The target is the lipocalin-like domain-containing protein of Capnocytophaga canimorsus.

Target sequence: MKRKVIKLFLPLGLLLFLSSCSPKITGTWQVSRYETYTPEKQGVILSNIGTIKLDRDGSGEQHLTYSIFGVTHDEKSPLSWKRKGRRVVIGGNYSEFARTWKITQSKRKTQKWETSEGERIQKLELKR

Starting minibinder sequence: SPKEEVRQANRQDLFELGIILEAIANLVRDSGGKLSKKEQKRYDDFADLAAEILARLIARALAQ

Here is the predicted structure of the unmutated complex.
Amino acid sequence: MKRKVIKLFLPLGLLLFLSSCSPKITGTWQVSRYETYTPEKQGVILSNIGTIKLDRDGSGEQHLTYSIFGVTHDEKSPLSWKRKGRRVVIGGNYSEFARTWKITQSKRKTQKWETSEGERIQKLELKR
Amino acid sequence: SPKEEVRQANRQDLFELGIILEAIANLVRDSGGKLSKKEQKRYDDFADLAAEILARLIARALAQ
């Protein structure tokens, strides 16, 4: 009895689990980490450099705040976005993140993206 | 459009170049201007990356 009931629920539970593994990426995300490097060379990391807002209609906005050589950059710029499977395409004339990203981790409160092209690797970590 | 693609690429490269140049400046300052062997490798890696980005910016500008 128990084994038959478990066998029936196991396939159903797996199906429900698979459905919950694709959280939506819309909303406002903190850009908690940006990393750029070439695999053979040292790279750099910026932390907590602003926000990215992804709206349901495929539009969005980045608000970047960071300091380089003591000069504060505080800029809002529009962006566009589209998700296809494990890829996110960011567009926009004034977006530092305008490229095709590969999602390497997707959780309800965490997104990790990396570039899938070229020799230079860029990584983003988004939190909310 | 091709002009928008150039603008996007320049914005990204200038952002990257800025953070790499600051990393070089911080490395030199924190070392007191006397780099250890390990620090020299980091400097060389950053310098190579900065040079690659700069070359790409120049090539793109000359293609205009």

All structures and outcomes here were computed, not measured at the bench.

## Variant 1: position 20

Binder Ile20, in helix 1, only grazed target Val44 and was changed to Thr. The modeled complex suggested about the same binding as the starting design, which remained the reference, the best design so far. Thr20 was just as marginal a contact, so probably little was at stake.

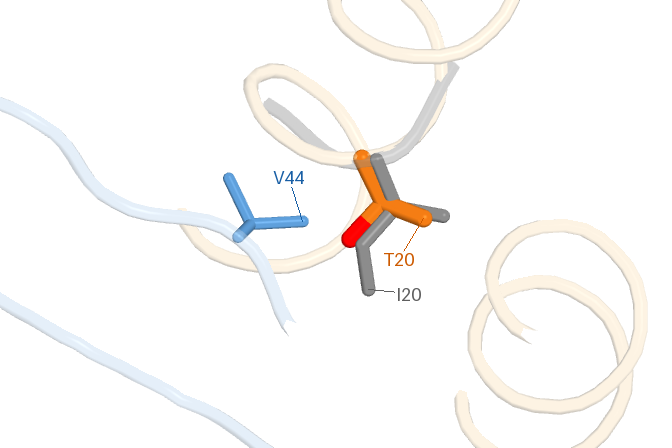
Ile20 to Thr beside target Val44, with the old side chain gray, the new one orange and target residues blue. The close-ups each come from a single predicted structure, whose polar contacts are dashed; only those that persist from model to model count as bonds in the text.

## Variant 2: positions 42 and 52

In helix 2, Arg42 to Thr was paired with Glu52 to Asp. Arg42 had rested on target Gln42, while Glu52 had no lasting partner. Affinity was estimated to be higher, and this became the reference. Thr42 kept the Gln42 contact, Asp52 brushed target Arg120, and binder Leu49 gained target Tyr37. Shorter side chains may have let the helix settle better, though neither substitution was tested alone.

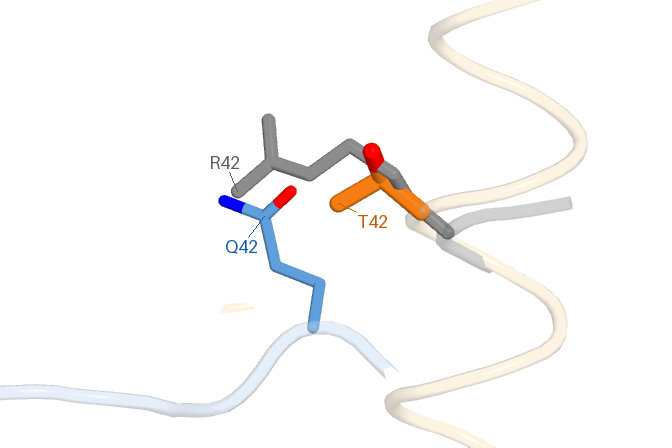
Arg42 to Thr beside target Gln42.

## Variant 3: position 18

Binder Gly18, at the fringe of target Ile68 and Phe69, became Val. Predicted affinity stood level with the reference, so Gly stayed. The valine packed against both residues, but binder Ala25 lost Phe69, perhaps trading one hydrophobic contact for another.

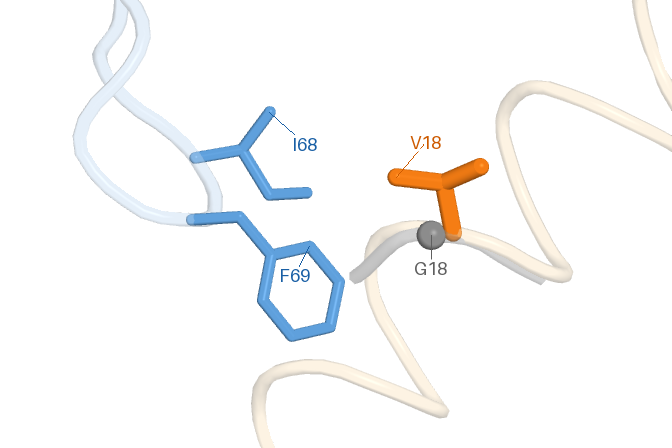
Gly18 to Val with target Ile68 and Phe69.

## Variant 4: positions 15 and 49

The binder was altered by Phe15 to Thr and Leu49 to Ala. Phe15 had nestled among target Tyr34, Leu46, Tyr66 and Glu96, and Leu49 against target Tyr37 and Arg120. The modeled grip loosened greatly, and both were discarded. Thr15 reached only Tyr66, and Ala49 only Arg120. Vacating the largely hydrophobic site around the phenyl ring seems the likeliest cause, but shortening Leu49 could have contributed.

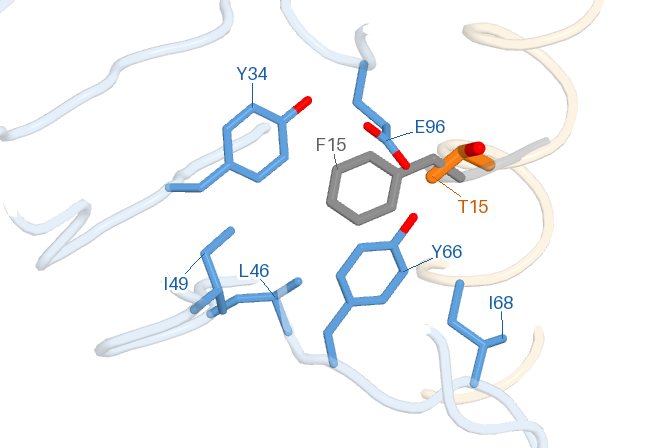
Phe15 to Thr among target Tyr34, Leu46, Ile49, Tyr66, Ile68 and Glu96.

## Variant 5: positions 22 and 52

Glu22 to Leu came with Asp52 to Thr. Glu22 had lain against target Ile68 and Phe69, hydrogen bonding to the Phe69 backbone, and Asp52 had skimmed target Arg120. What the pair did, basically, was cut predicted binding sharply, so the reference held. Leu22 kept the packing without the hydrogen bond, and Thr52 had no stable contact. The target's backbone here probably needs a polar partner, despite the greasy side chains around it.

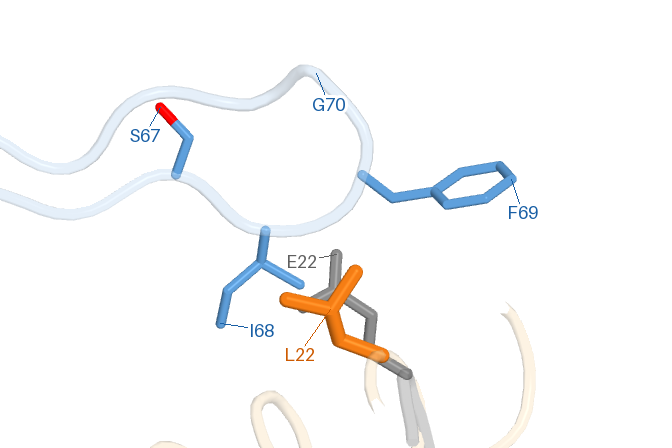
Glu22 to Leu with target Ser67, Ile68, Phe69 and Gly70.

## Variant 6: positions 4 and 8

Glu4 to Asp and Gln8 to Lys changed the start of helix 1. Both old residues touched target Asn93, and Gln8 also hydrogen bonded to the backbone of target Gly92. Computed binding stayed level, and neither was kept. The packing survived while the hydrogen bond disappeared, suggesting that this bond mattered little.

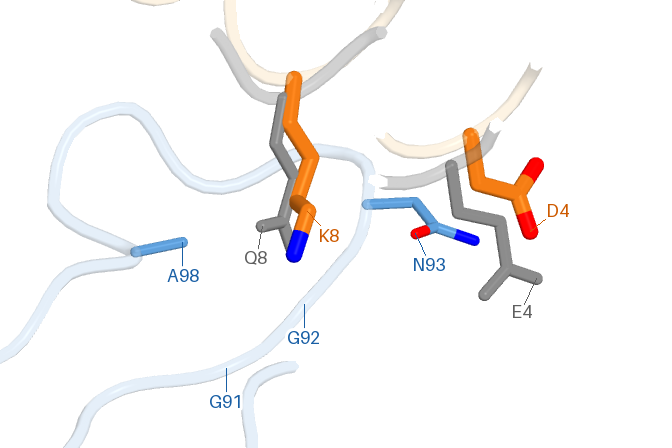
Gln8 to Lys and Glu4 to Asp near target Gly92, Asn93 and Ala98.

## Variant 7: position 4

Binder Glu4, still against target Asn93, was changed to Lys. The model suggested no real change in binding, and Glu was retained. Lys4 made the same contact, so charge seemed unimportant at this spot.

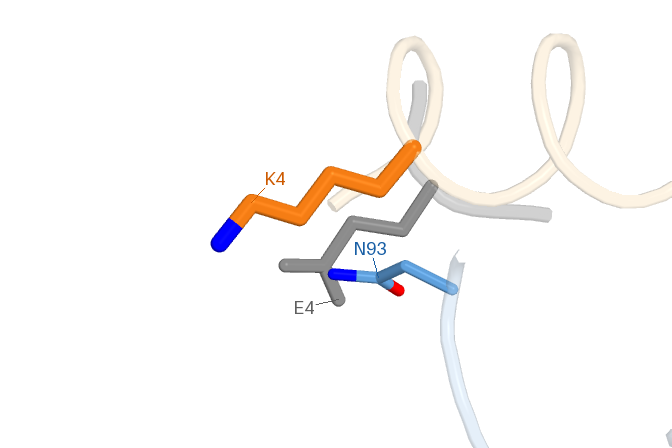
Glu4 to Lys beside target Asn93.

## Variant 8: positions 48 and 56

Asp48 to Gly accompanied Arg56 to Leu. Asp48 had formed a salt bridge with target Lys41, and Arg56 another with target Glu117, while lying near the positive target Arg120. Estimated affinity was close to that of the reference, which stayed. Both bridges vanished, and Leu56 scarcely reached the target. Relief of repulsion from Arg120 may have offset the losses, or the bridges may have been worth little.

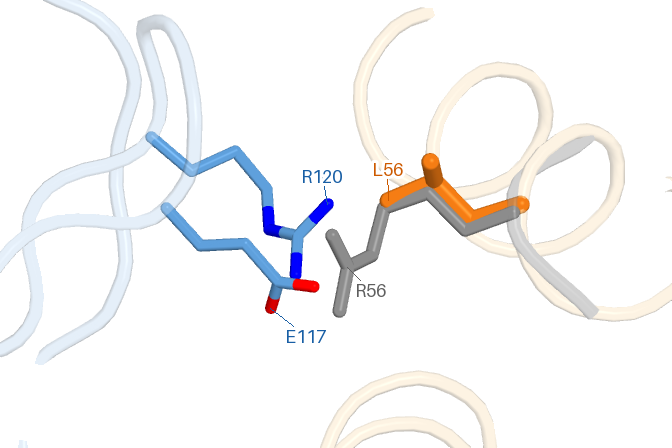
Arg56 to Leu with target Glu117 and Arg120.

## Variant 9: positions 4 and 45

Glu4 to Asn was combined with Asp45 to Phe. Glu4 had touched target Asn93; Asp45 had sat against target Lys41 and Gln42, hydrogen bonding to the latter's backbone. Predicted affinity stood below the reference, and the pair was dropped. Asn4 kept its contact, but Phe45 left its old partners for target Pro39. Since position 4 had tolerated other substitutions, losing Asp45 was the likelier cause.

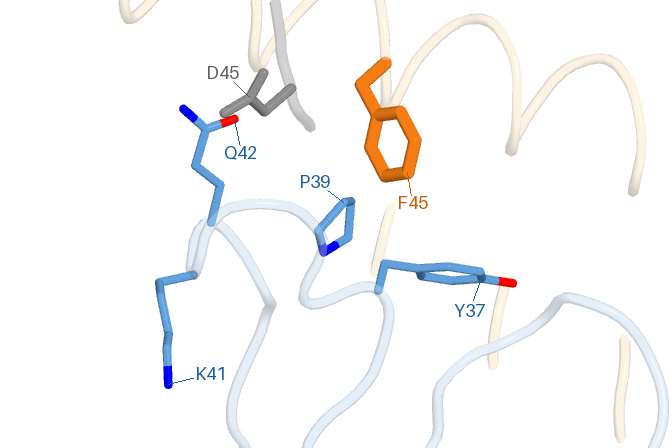
Asp45 to Phe with target Tyr37, Pro39, Lys41 and Gln42.

## Variant 10: position 22

The binder was altered by Glu22 to Asp alone, shortening the acid that met target Ile68 and Phe69. Its predicted grip tightened, making this the reference. Asp22 preserved both the packing and the hydrogen bond to the Phe69 backbone. No added contact explained the gain; a less flexible side chain may simply pay less to hold the same bond.

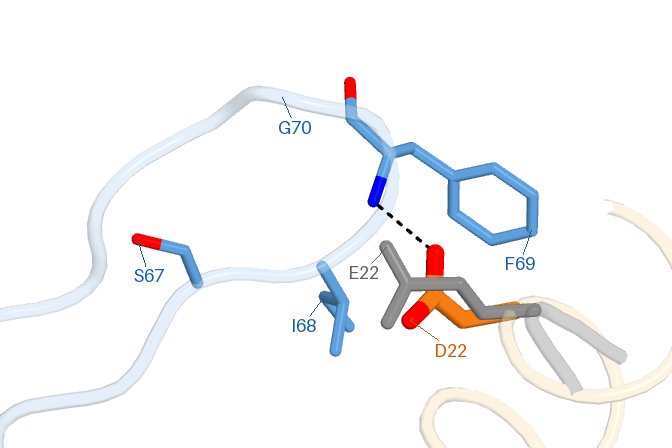
Glu22 to Asp with target Ser67, Ile68, Phe69 and Gly70.

## Variant 11: positions 11 and 49

Arg11 to Asn was tried with Leu49 to Trp. Arg11 had bridged to target Glu75 and Glu96 and leaned on Tyr94, while Leu49 touched target Tyr37 and Arg120. Together they basically left predicted binding as it was, and were not adopted. Asn11 hydrogen bonded to the backbone of target Asn93, and Trp49 lay on target Thr36 and Arg120. Either the salt bridges were dispensable or the new contacts compensated.

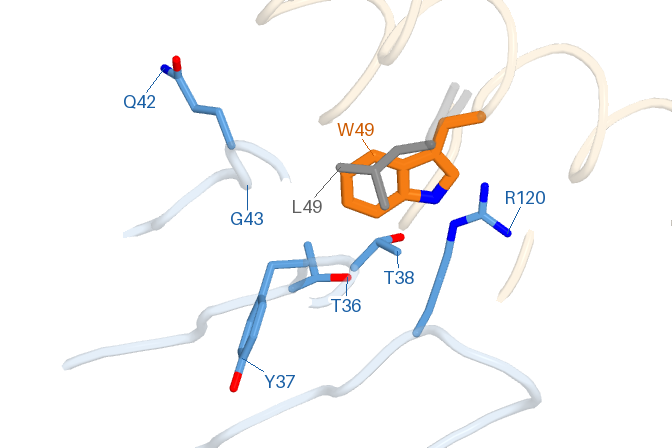
Leu49 to Trp near target Thr36, Tyr37 and Arg120.

## Variant 12: positions 16 and 22

Glu16 to Phe and Asp22 to Met replaced two acids on helix 1. Glu16 had hydrogen bonded to target Tyr34 and Thr36 and paired with Arg120; Asp22 had held the backbone of target Phe69. Computed binding dropped steeply, and both were rejected. The binder could not be placed reliably, so its new contacts are unknown. Losing polar anchors at both positions is a plausible explanation.

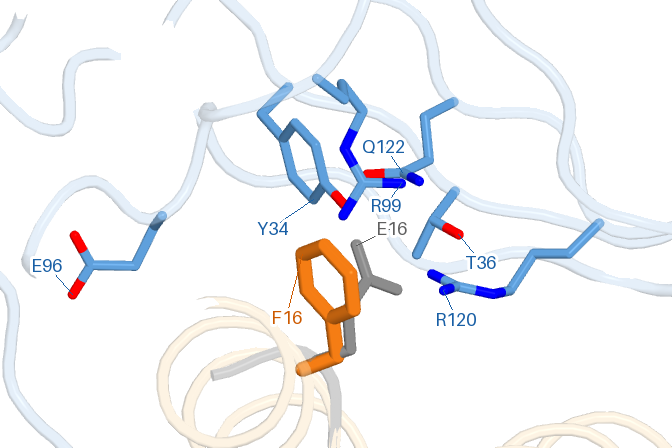
Glu16 to Phe with target Tyr34, Thr36, Arg120 and Gln122.

## Variant 13: positions 8 and 11

Gln8 to Ser joined Arg11 to Met. Gln8 had been touching target Ala98, and Arg11 target Glu75, Tyr94 and Glu96. The modeled complex suggested unchanged binding, so the reference stood. Ser8 made only glancing contacts, and Met11 kept the packing on Tyr94 and Glu96 without salt bridges. Again the charge at position 11 appeared optional.

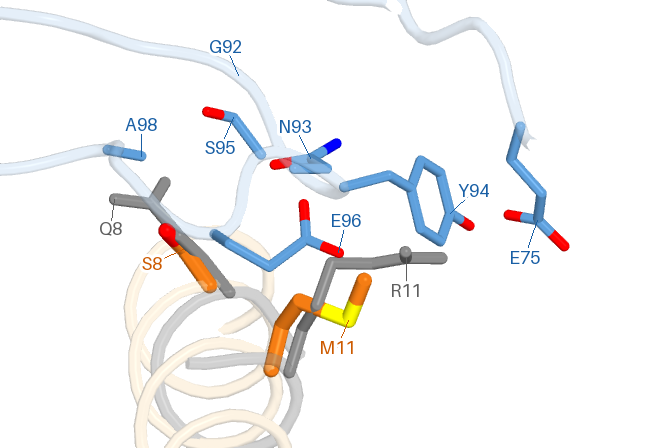
Arg11 to Met and Gln8 to Ser near target Glu75, Gly92, Tyr94, Glu96 and Ala98.

## Variant 14: position 23

Binder Ala23, which sat against target Val44, became Phe. Affinity was estimated to be far lower than that of the reference, and Ala stayed. Despite its size, Phe23 hardly met Val44, and in helix 2 binder Asp45 and Leu49 lost their packing on the target. The ring probably had no room and disturbed the seating of the binder.

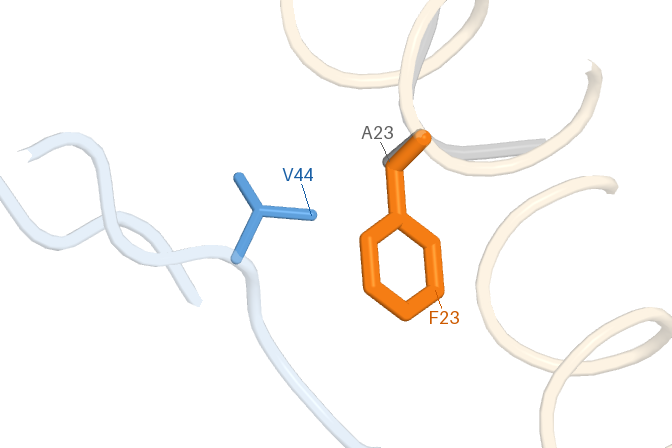
Ala23 to Phe beside target Val44.

## Variant 15: positions 12 and 16

Gln12 to Arg was paired with Glu16 to Asp. Gln12 had touched target Glu96 and Arg99 and hydrogen bonded to the Ala98 backbone; Glu16 had engaged target Tyr34, Thr36 and Arg120. Predicted affinity stood above the reference, and both were carried forward. Asp16 kept those interactions, while Arg12 retained the backbone bond and added a salt bridge to target Glu117, despite the nearby positive Arg99. The new bridge, the shorter acid or both may have helped.

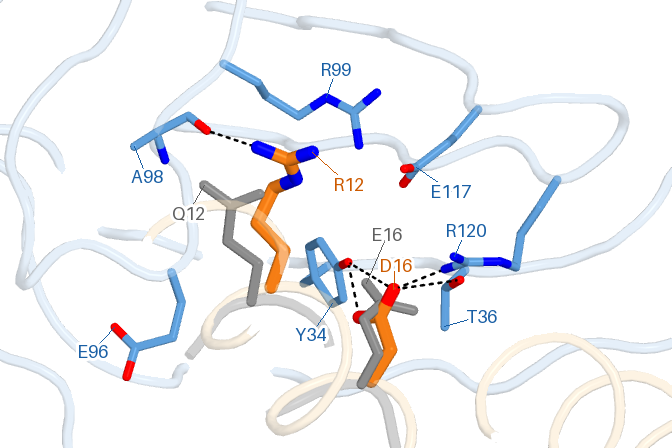
Glu16 to Asp and Gln12 to Arg with target Tyr34, Thr36, Ala98, Arg99, Glu117 and Arg120.

## Variant 16: position 53

The binder was altered by Ile53 to Glu, where it rested on target Arg120. Its modeled grip remained much as it was, and Ile was retained. Glu53 formed a salt bridge with Arg120, but binder Asp13 lost its own to that arginine, and binder Arg12 lost its bridge to target Glu117. The charge pairs seem to have been rearranged without net benefit.

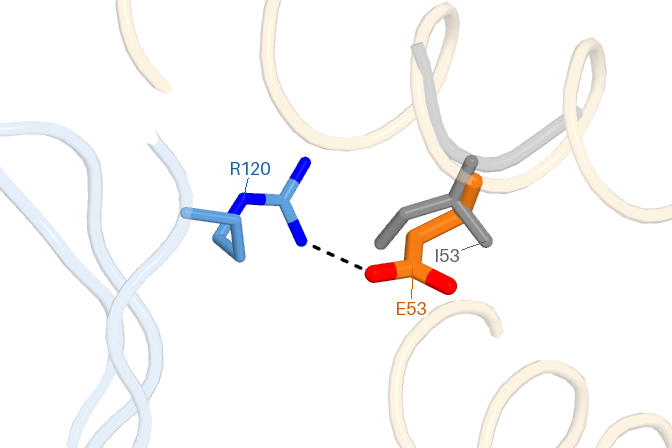
Ile53 to Glu beside target Arg120.

## Variant 17: positions 8 and 45

Gln8 to Leu came with Asp45 to Tyr. The old side chains had hydrogen bonded to the target backbone at Gly92 and Gln42, respectively. The effect was to reduce predicted binding, and neither was kept. Leu8 met target Asn93 and Ala98, and Tyr45 stayed against target Lys41 and Gln42, but both hydrogen bonds were gone. Earlier tolerance at position 8 points to Asp45 as the costlier loss.

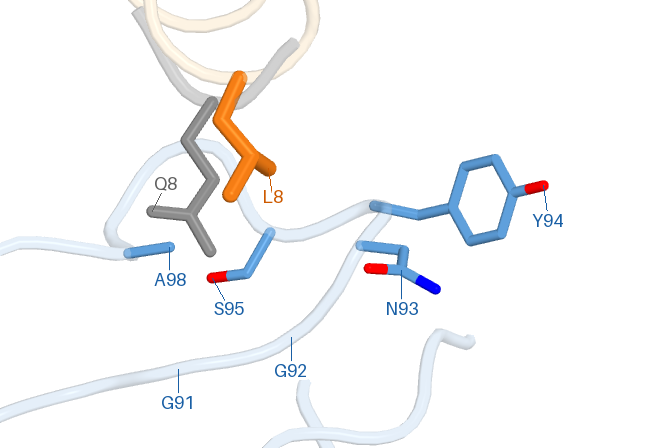
Gln8 to Leu near target Gly92, Asn93 and Ala98.

## Variant 18: positions 20 and 56

Ile20 to Thr returned, now with Arg56 to Asp. Ile20 had packed against target Val44, and Arg56 had paired with target Glu117 close to Arg120. Computed binding rose, and this became the reference. Thr20 kept Val44, and Asp56 formed a salt bridge with Arg120, which gave up its bridges to binder Asp16 and Asp52. Turning repulsion into attraction is the likelier reason, since Thr20 alone had been neutral, albeit in an earlier background.

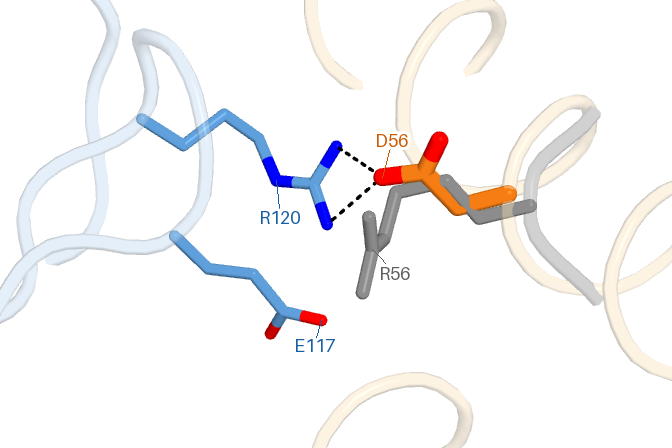
Arg56 to Asp with target Glu117 and Arg120.

## What the target wants

Variant 18 was the best design overall, with predicted binding far stronger than at the start and a confidently modeled interface. It carried Gln12 to Arg, Glu16 to Asp, Ile20 to Thr, Glu22 to Asp, Arg42 to Thr, Glu52 to Asp and Arg56 to Asp.

Final sequence: SPKEEVRQANRRDLFDLGITLDAIANLVRDSGGKLSKKEQKTYDDFADLAADILADLIARALAQ

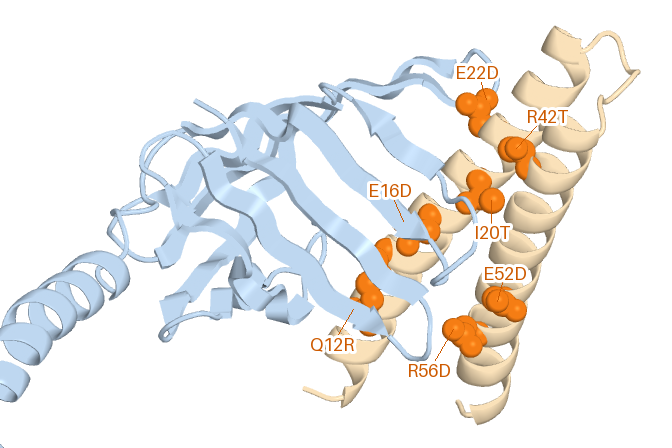
The whole final complex, with the target pale blue, the binder pale orange and side chains that differ from the start as orange spheres.

On helix 1, the predictions favor a large hydrophobic residue, Phe15, against target Tyr34, Leu46 and Tyr66, with the untested binder Ile19 alongside. They favor short acids nearby: Asp16 for target Tyr34 and Thr36, and Asp22 for the backbone of target Phe69. Binder Arg12 can reach target Glu117, and position 23 is best kept small against target Val44.

On helix 2, they favor Asp45 at the backbone of target Gln42, Thr42 beside it, a sizeable hydrophobic residue at 49, and an acid at 56 facing target Arg120. Of all these preferences, only those at 22 and 23 rest on single substitutions; the others are inferred from pairs.

Binder positions 4, 8, 11, 18, 20, 48 and 53 appear more forgiving, and an extra contact or salt bridge did not guarantee a gain. The predictions argue against shrinking Phe15 and Leu49 together, putting a bulky ring at 23, and exchanging the hydrogen-bonding acids at 16, 22 and 45 for hydrophobic or aromatic side chains.